The target was FT-interacting protein 7 from Pentapetalae, possibly just one domain of it, and the binder was a nanobody of 112 residues. All the structures and outcomes described here were computed, and no affinity was measured.

Target sequence: MNSTRSKVYFSPTLHYLRVHVIAAQDLVPSDKSRPPDPIVRVELGNQGRTTRPSSMKTINPEWNEELMYVAWEPFNENIVVSVEDKDEVIGRVLIPLRNVKRRVENAKLPDAQWFGLQKPSLVKDEGGRRKINSLVEFIFDLP

Starting nanobody: EVQLVESGGGLVQAGGSLRLSCVASGIDIEFYTIAWYRQPPGNERDWVATIVLTKTSYADSVKGRFTVSRDNAKNTLYLQMNSLEPEDTATYYCWDNENDIWGQGTLVTVSS

Numbering runs sequentially along each chain and follows no antibody scheme. The starting design lay across the target's strands, using both its loops and its framework. In CDR2, Val52, Leu53 and Lys55 covered a largely hydrophobic surface formed by target Trp114, Phe115, Ile132 and Leu135. CDR1 reached the target loop around Arg129 and Lys131, while CDR3 stretched from target Pro96 and Arg98 to Gln118 and Ile132. Framework residues Asp46 and Asp60 formed salt bridges with target Lys101 and Lys108.

## Variant 1: positions 52 and 53

The predicted outcome of Val52 to Leu with Leu53 to Ile was better engagement of the target. Leu52 kept valine's contacts with target Trp114, Phe115 and Leu135, while Ile53 met Lys131 in place of Ile132 and Leu135. Elsewhere, binder Glu44 reached target Arg102 and binder Glu98 formed a salt bridge with Lys131, though Thr33 and Ser57 lost hydrogen bonds to the target backbone. The larger leucine may have filled the hydrophobic surface better, but the two effects could not be separated. Both substitutions were carried forward.

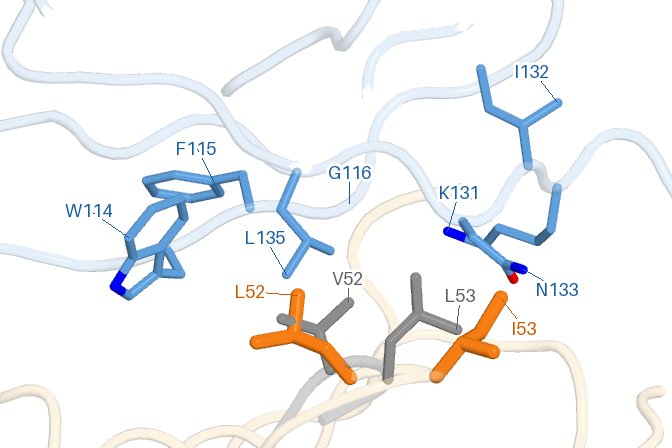
Val52 to Leu and Leu53 to Ile near target Trp114, Phe115, Lys131, Ile132 and Leu135, with old side chains in gray, new ones in orange and target residues in blue. Each close-up shows one of several predicted models, with close polar atoms joined by dashes; the description keeps to bonds found in a majority of the models.

## Variant 2: positions 55 and 97

Changing Lys55 to Tyr and Asn97 to Trp was predicted to hurt binding badly. Lys55 had hydrogen-bonded to target Gln25 and rested against Trp114 and Leu135, and Asn97 in CDR3 had hydrogen-bonded to the backbone of target Leu94. The variant could not be placed reliably on the target. Perhaps the bulky rings could not fit where slimmer polar side chains had been. Neither was kept.

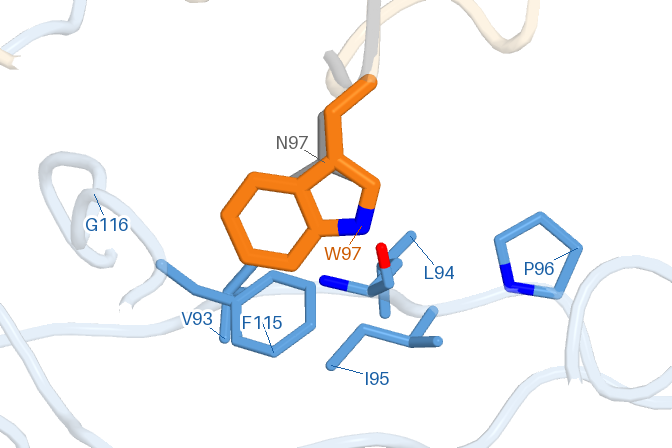
Asn97 to Trp near target Leu94, Pro96 and Phe115, with the variant laid onto the earlier design's pose.

## Variant 3: position 52

For Leu52 to Ile alone, the computed verdict was an improved binder. Isoleucine retained target Trp114, Phe115 and Leu135 and added Gly116. Its neighbor Ile53 shifted from target Lys131 to Ile132, while the Lys55 hydrogen bond to Gln25 and the Glu98 salt bridge dropped away. Since leucine and isoleucine are isomers, shape was the likely cause: branching nearer the backbone seemed to suit the surface beside a glycine. This became the best design so far.

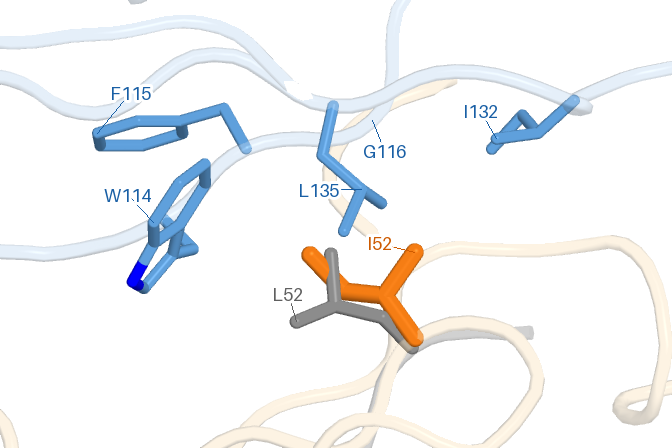
Leu52 to Ile among target Trp114, Phe115, Gly116 and Leu135.

## Variant 4: positions 33 and 55

Adding Thr33 to Val and Lys55 to Arg was expected to make binding much weaker. In the best design so far, Thr33 of CDR1 hydrogen-bonded to the backbone of target Gly116. Valine, similar in shape but lacking the hydroxyl, merely touched that residue. Arg55 bonded to target Gln25 but gave up Trp114 and Leu135, and binder Asn97 switched its backbone partner from Leu94 to Gly116. Either conservative substitution could have done the damage, and both were dropped.

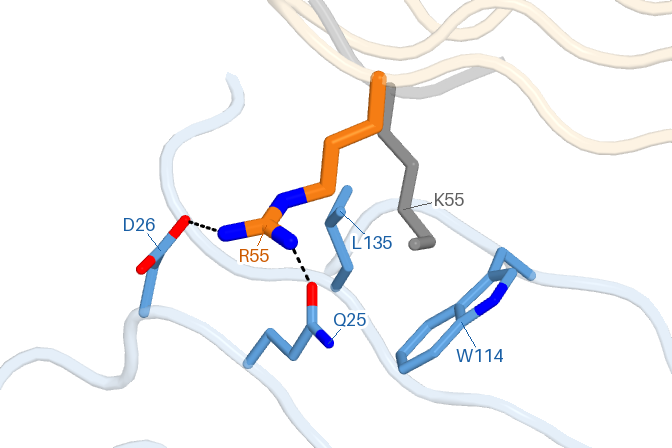
Lys55 to Arg beside target Gln25, Trp114 and Leu135.

## Variant 5: positions 52 and 53

Ile52 to Pro with Ile53 to Phe left the modelled hold on the target far looser than in the best design so far. Proline lost target Trp114, Phe115 and Gly116, keeping only Leu135. Phenylalanine found no stable partner where Ile53 had touched Ile132 and Asn133, and binder Lys55 came off Trp114. Hydrophobicity alone was apparently insufficient, and proline may also have distorted CDR2. The isoleucines stayed.

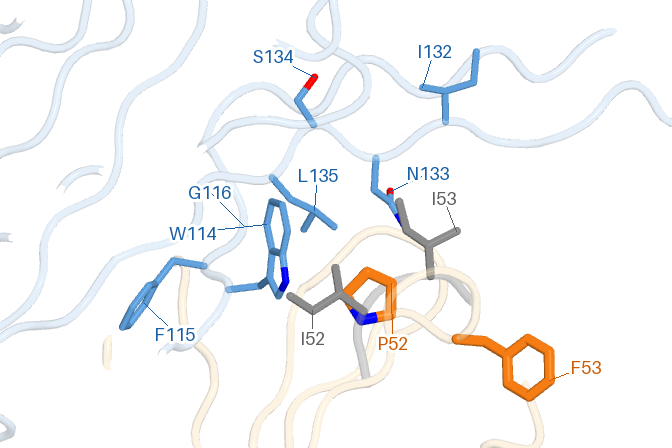
Ile52 to Pro and Ile53 to Phe facing target Trp114, Phe115, Ile132, Asn133 and Leu135.

## Variant 6: positions 30 and 55

The computed outcome of Glu30 to Ala with Lys55 to Val was a large loss of engagement. Position 30 in CDR1 had no lasting contact with the target before or after. Val55 still touched target Leu135 but no longer Trp114. That pointed toward the shortened side chain at 55, although an indirect effect of Ala30 could not be excluded. The variant was set aside.

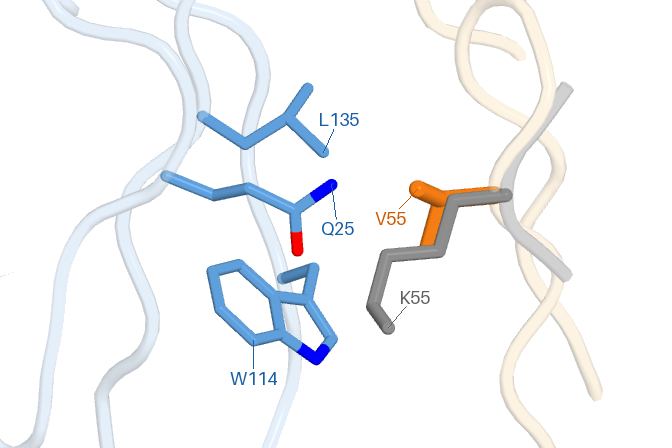
Lys55 to Val near target Gln25, Trp114 and Leu135.

## Variant 7: positions 57 and 100

Changing Ser57 to Thr and Asp100 to Glu hurt predicted binding. Thr57 in CDR2 settled against target Trp114, which serine had only grazed. In CDR3, Asp100 had lain against target Pro96, with a salt bridge to Arg98 and a hydrogen bond to Asn99. Glutamate traded all this for a hydrogen bond to Asn78, and binder Tyr37 lost its bond to target Gln113. The extra methylene probably carried the charge past its partners. Neither substitution was retained.

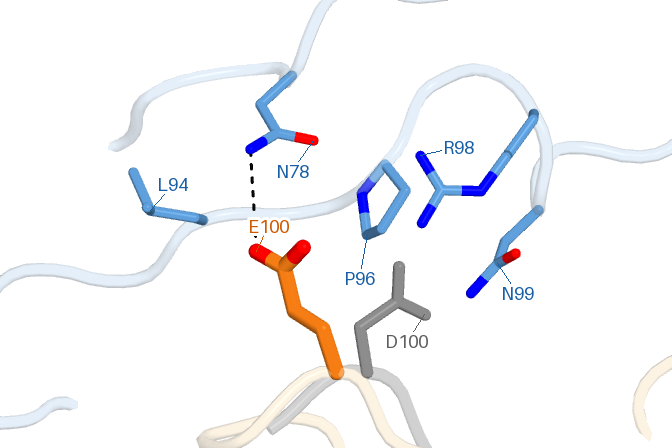
Asp100 to Glu near target Asn78, Pro96, Arg98 and Asn99.

## Variant 8: positions 57 and 95

For Ser57 to Arg with Trp95 to Glu, the prediction was a severely impaired binder. No dependable bound arrangement emerged. Trp95 of CDR3 had rested on target Pro96, a favorable pairing of rings that a carboxylate cannot reproduce. Arginine may also have crowded the space beside target Trp114, where the small Ser57 had sat. The best design so far stood.

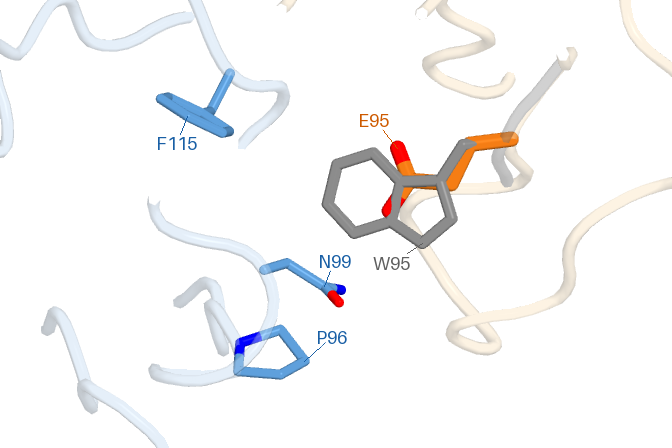
Trp95 to Glu near target Pro96, Asn99 and Phe115, with the variant laid onto the earlier design's pose.

## Variant 9: positions 32 and 97

Introducing Tyr32 to Lys and Asn97 to Asp was expected to weaken binding greatly, and the modelled placement was again uncertain. Tyr32 in CDR1 had only brushed target Ile132, but lysine would bring positive charge toward an already basic loop. Aspartate lacks the amide donor of Asn97, which could matter if the bond to target Leu94 used the backbone carbonyl. Neither explanation was tested alone, and both substitutions were discarded.

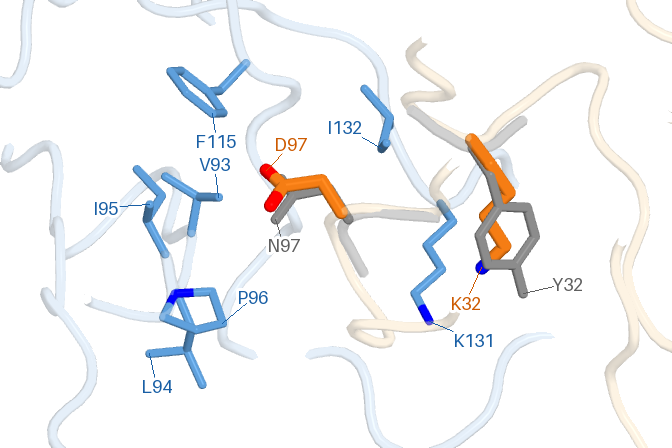
Asn97 to Asp and Tyr32 to Lys near target Leu94, Lys131 and Ile132, with the variant laid onto the earlier design's pose.

## Variant 10: positions 55 and 98

Lys55 to Ala with Glu98 to Ala left the predicted grip much looser, with no trustworthy model of the complex. Lys55 had lain along target Trp114 and Leu135, and Glu98 of CDR3 against Gln118 and Ile132. Long charged side chains also supply nonpolar surface through their methylenes, and trimming both presumably removed support from CDR2 and CDR3 at once. The alanines were not kept.

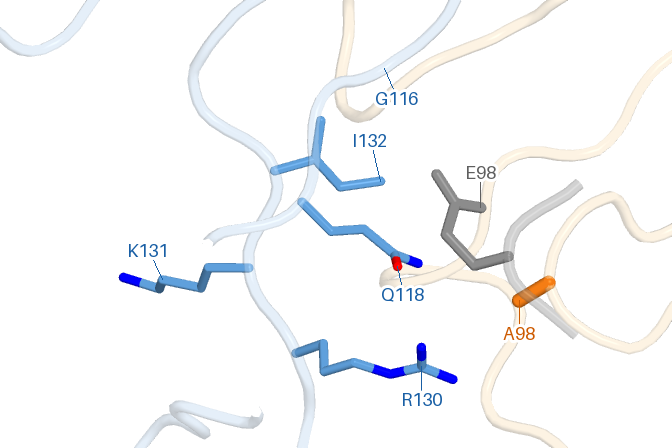
Glu98 to Ala near target Gln118, Lys131 and Ile132.

## Variant 11: position 55

The outcome of Lys55 to Ile on its own was a large predicted loss. Like valine, isoleucine kept target Leu135 and lost Trp114. With no accompanying substitution, the cost could be assigned to this position. A side chain branched near the backbone probably could not follow lysine's extended path across the tryptophan, and it also lacked the charged tip. Lysine remained.

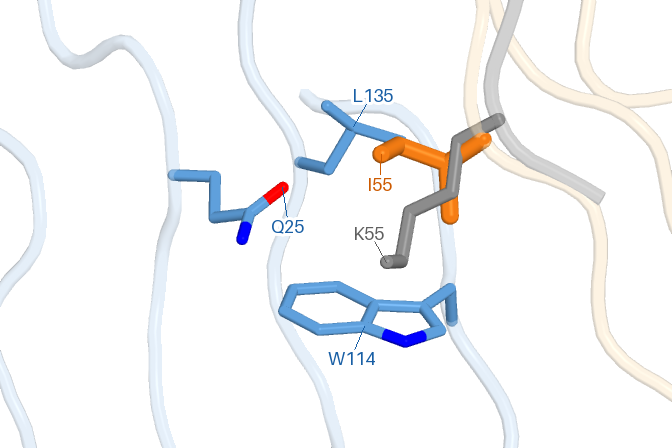
Lys55 to Ile beside target Gln25, Trp114 and Leu135.

## Variant 12: positions 31 and 33

Changing Phe31 to Trp and Thr33 to Ser helped predicted binding. Phe31 had only skimmed target Arg130, Lys131 and Ile132. Trp31 lay against Arg130, and its main chain hydrogen-bonded to those of Lys131 and Ile132. Ser33 preserved the bond to the target's Gly116 backbone. Binder Lys55 regained Gln25, while Ile53 let go of Asn133. The larger ring and the smaller hydroxyl residue may together have let CDR1 seat more closely. Both were carried forward.

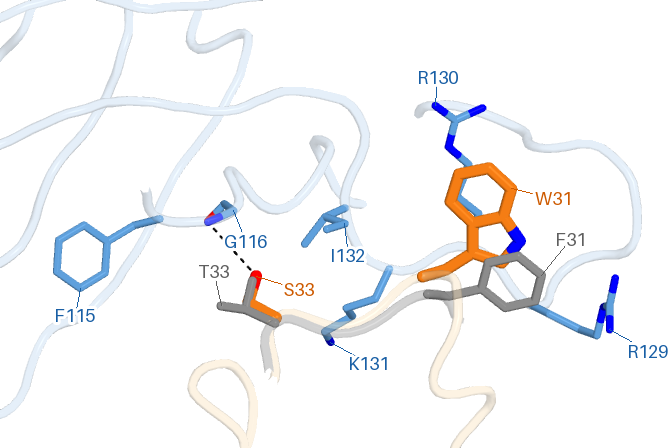
Phe31 to Trp and Thr33 to Ser near target Gly116, Arg130, Lys131 and Ile132.

## Variant 13: positions 28 and 33

Asp28 to Lys with Ser33 to Tyr was computed to give a heavily impaired binder. Asp28 in CDR1 had formed a salt bridge with target Arg129, whereas lysine, bearing the same charge as the arginine, made no persistent contact. Tyr33 reached target Gln113 and Phe115 but lost the bond to Gly116. The main-chain bonds of binder Trp31 also vanished, as did the Lys55 bond to Gln25. Repulsion, bulk or both may have unseated CDR1, and the variant was dropped.

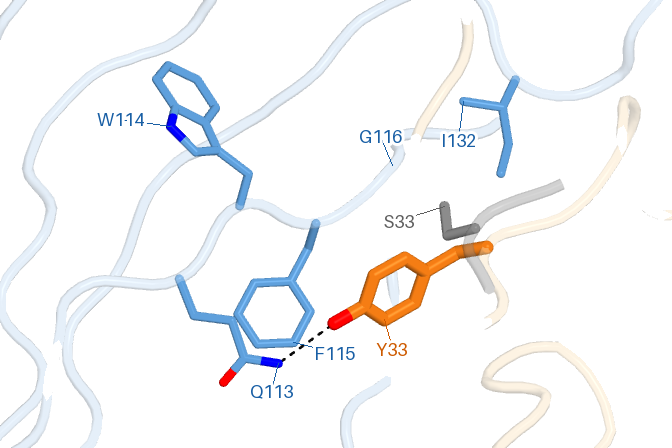
Ser33 to Tyr near target Gln113, Phe115 and Gly116.

## Variant 14: positions 55 and 98

Adding Lys55 to Leu and Glu98 to Trp was predicted to make binding far weaker. Leucine retained target Trp114 and Leu135 but could not hydrogen-bond to Gln25. Trp98 kept Gln118 and Ile132 and exchanged Lys131 for Arg130, while binder Trp31 lost both Arg130 and its main-chain bonds. The new tryptophan may have competed with Trp31 for the same target loop, so the loss could not be pinned on leucine. Neither was adopted.

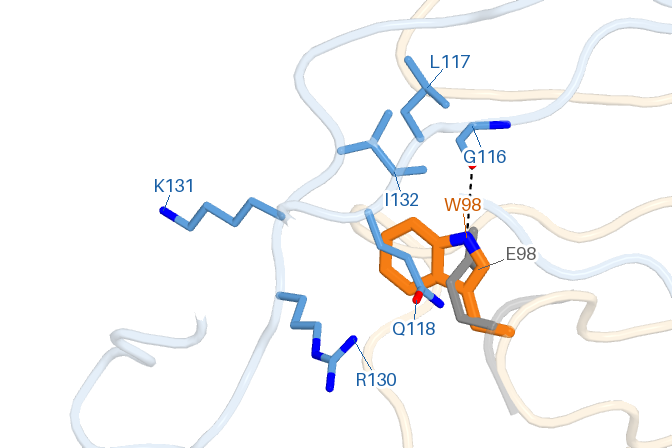
Glu98 to Trp near target Gln118, Arg130, Lys131 and Ile132.

## Variant 15: positions 52 and 55

Ile52 to Asn with Lys55 to Glu left the predicted hold much looser than in the best design so far, and the variant had no convincing position on the target. Ile52 had covered target Trp114, Phe115, Gly116 and Leu135, a surface probably ill suited to a polar amide. Glutamate reversed the charge at 55 and shortened the side chain that had reached target Gln25. Both were rejected.

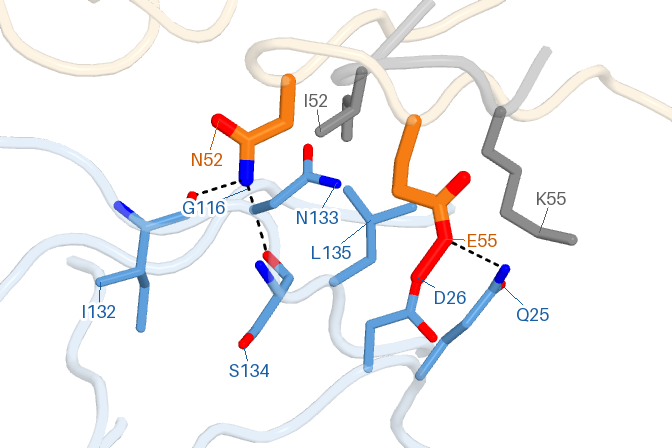
Ile52 to Asn and Lys55 to Glu near target Gln25, Asp26, Gly116 and Leu135.

## The best design and what the target favored

The best design overall was variant 12, which differed from the start by Phe31 to Trp, Thr33 to Ser, Val52 to Ile and Leu53 to Ile. It was predicted to bind far better than the starting nanobody, with a confidently modelled interface.

Final nanobody: EVQLVESGGGLVQAGGSLRLSCVASGIDIEWYSIAWYRQPPGNERDWVATIIITKTSYADSVKGRFTVSRDNAKNTLYLQMNSLEPEDTATYYCWDNENDIWGQGTLVTVSS

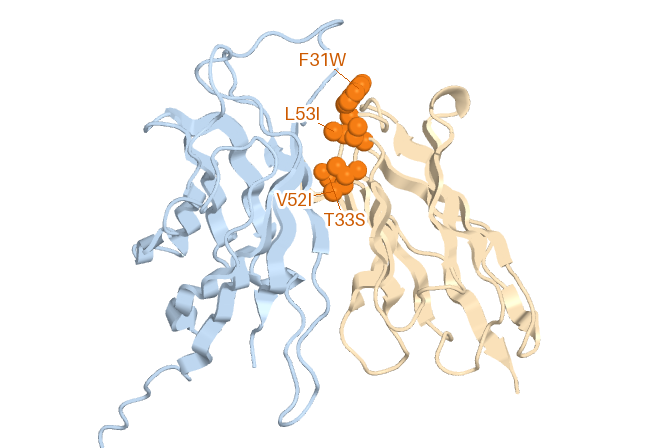
The whole final complex, with the target in pale blue, the binder in pale orange and the side chains that differ from the start as orange spheres.

The predictions favored branched aliphatic side chains at binder positions 52 and 53, over the target surface of Trp114, Phe115, Ile132 and Leu135, with isoleucine preferred to leucine at 52. Beside them they favored lysine at 55, whose long chain could cross Trp114 and Leu135 and still reach Gln25. Every variant replacing it fared much worse, though only isoleucine was tested alone. In CDR1, the preferred pairing was tryptophan at 31 against target Arg130 and a small hydroxyl side chain at 33 for the Gly116 backbone.

Evidence from paired substitutions also supported keeping binder Trp95 on target Pro96, Asn97 at the Leu94 backbone, and Glu98 by Gln118 and Lys131. The target's basic rim was met by binder Asp28 at Arg129 and Asp100 at Arg98, and by the untested framework acids Glu44, Asp46 and Asp60. On the same shared evidence, the predictions argued against proline or a polar residue at 52, large rings at 33, 53, 97 or 98, a longer acid at 100, and positive charge facing the Arg129 to Lys131 loop.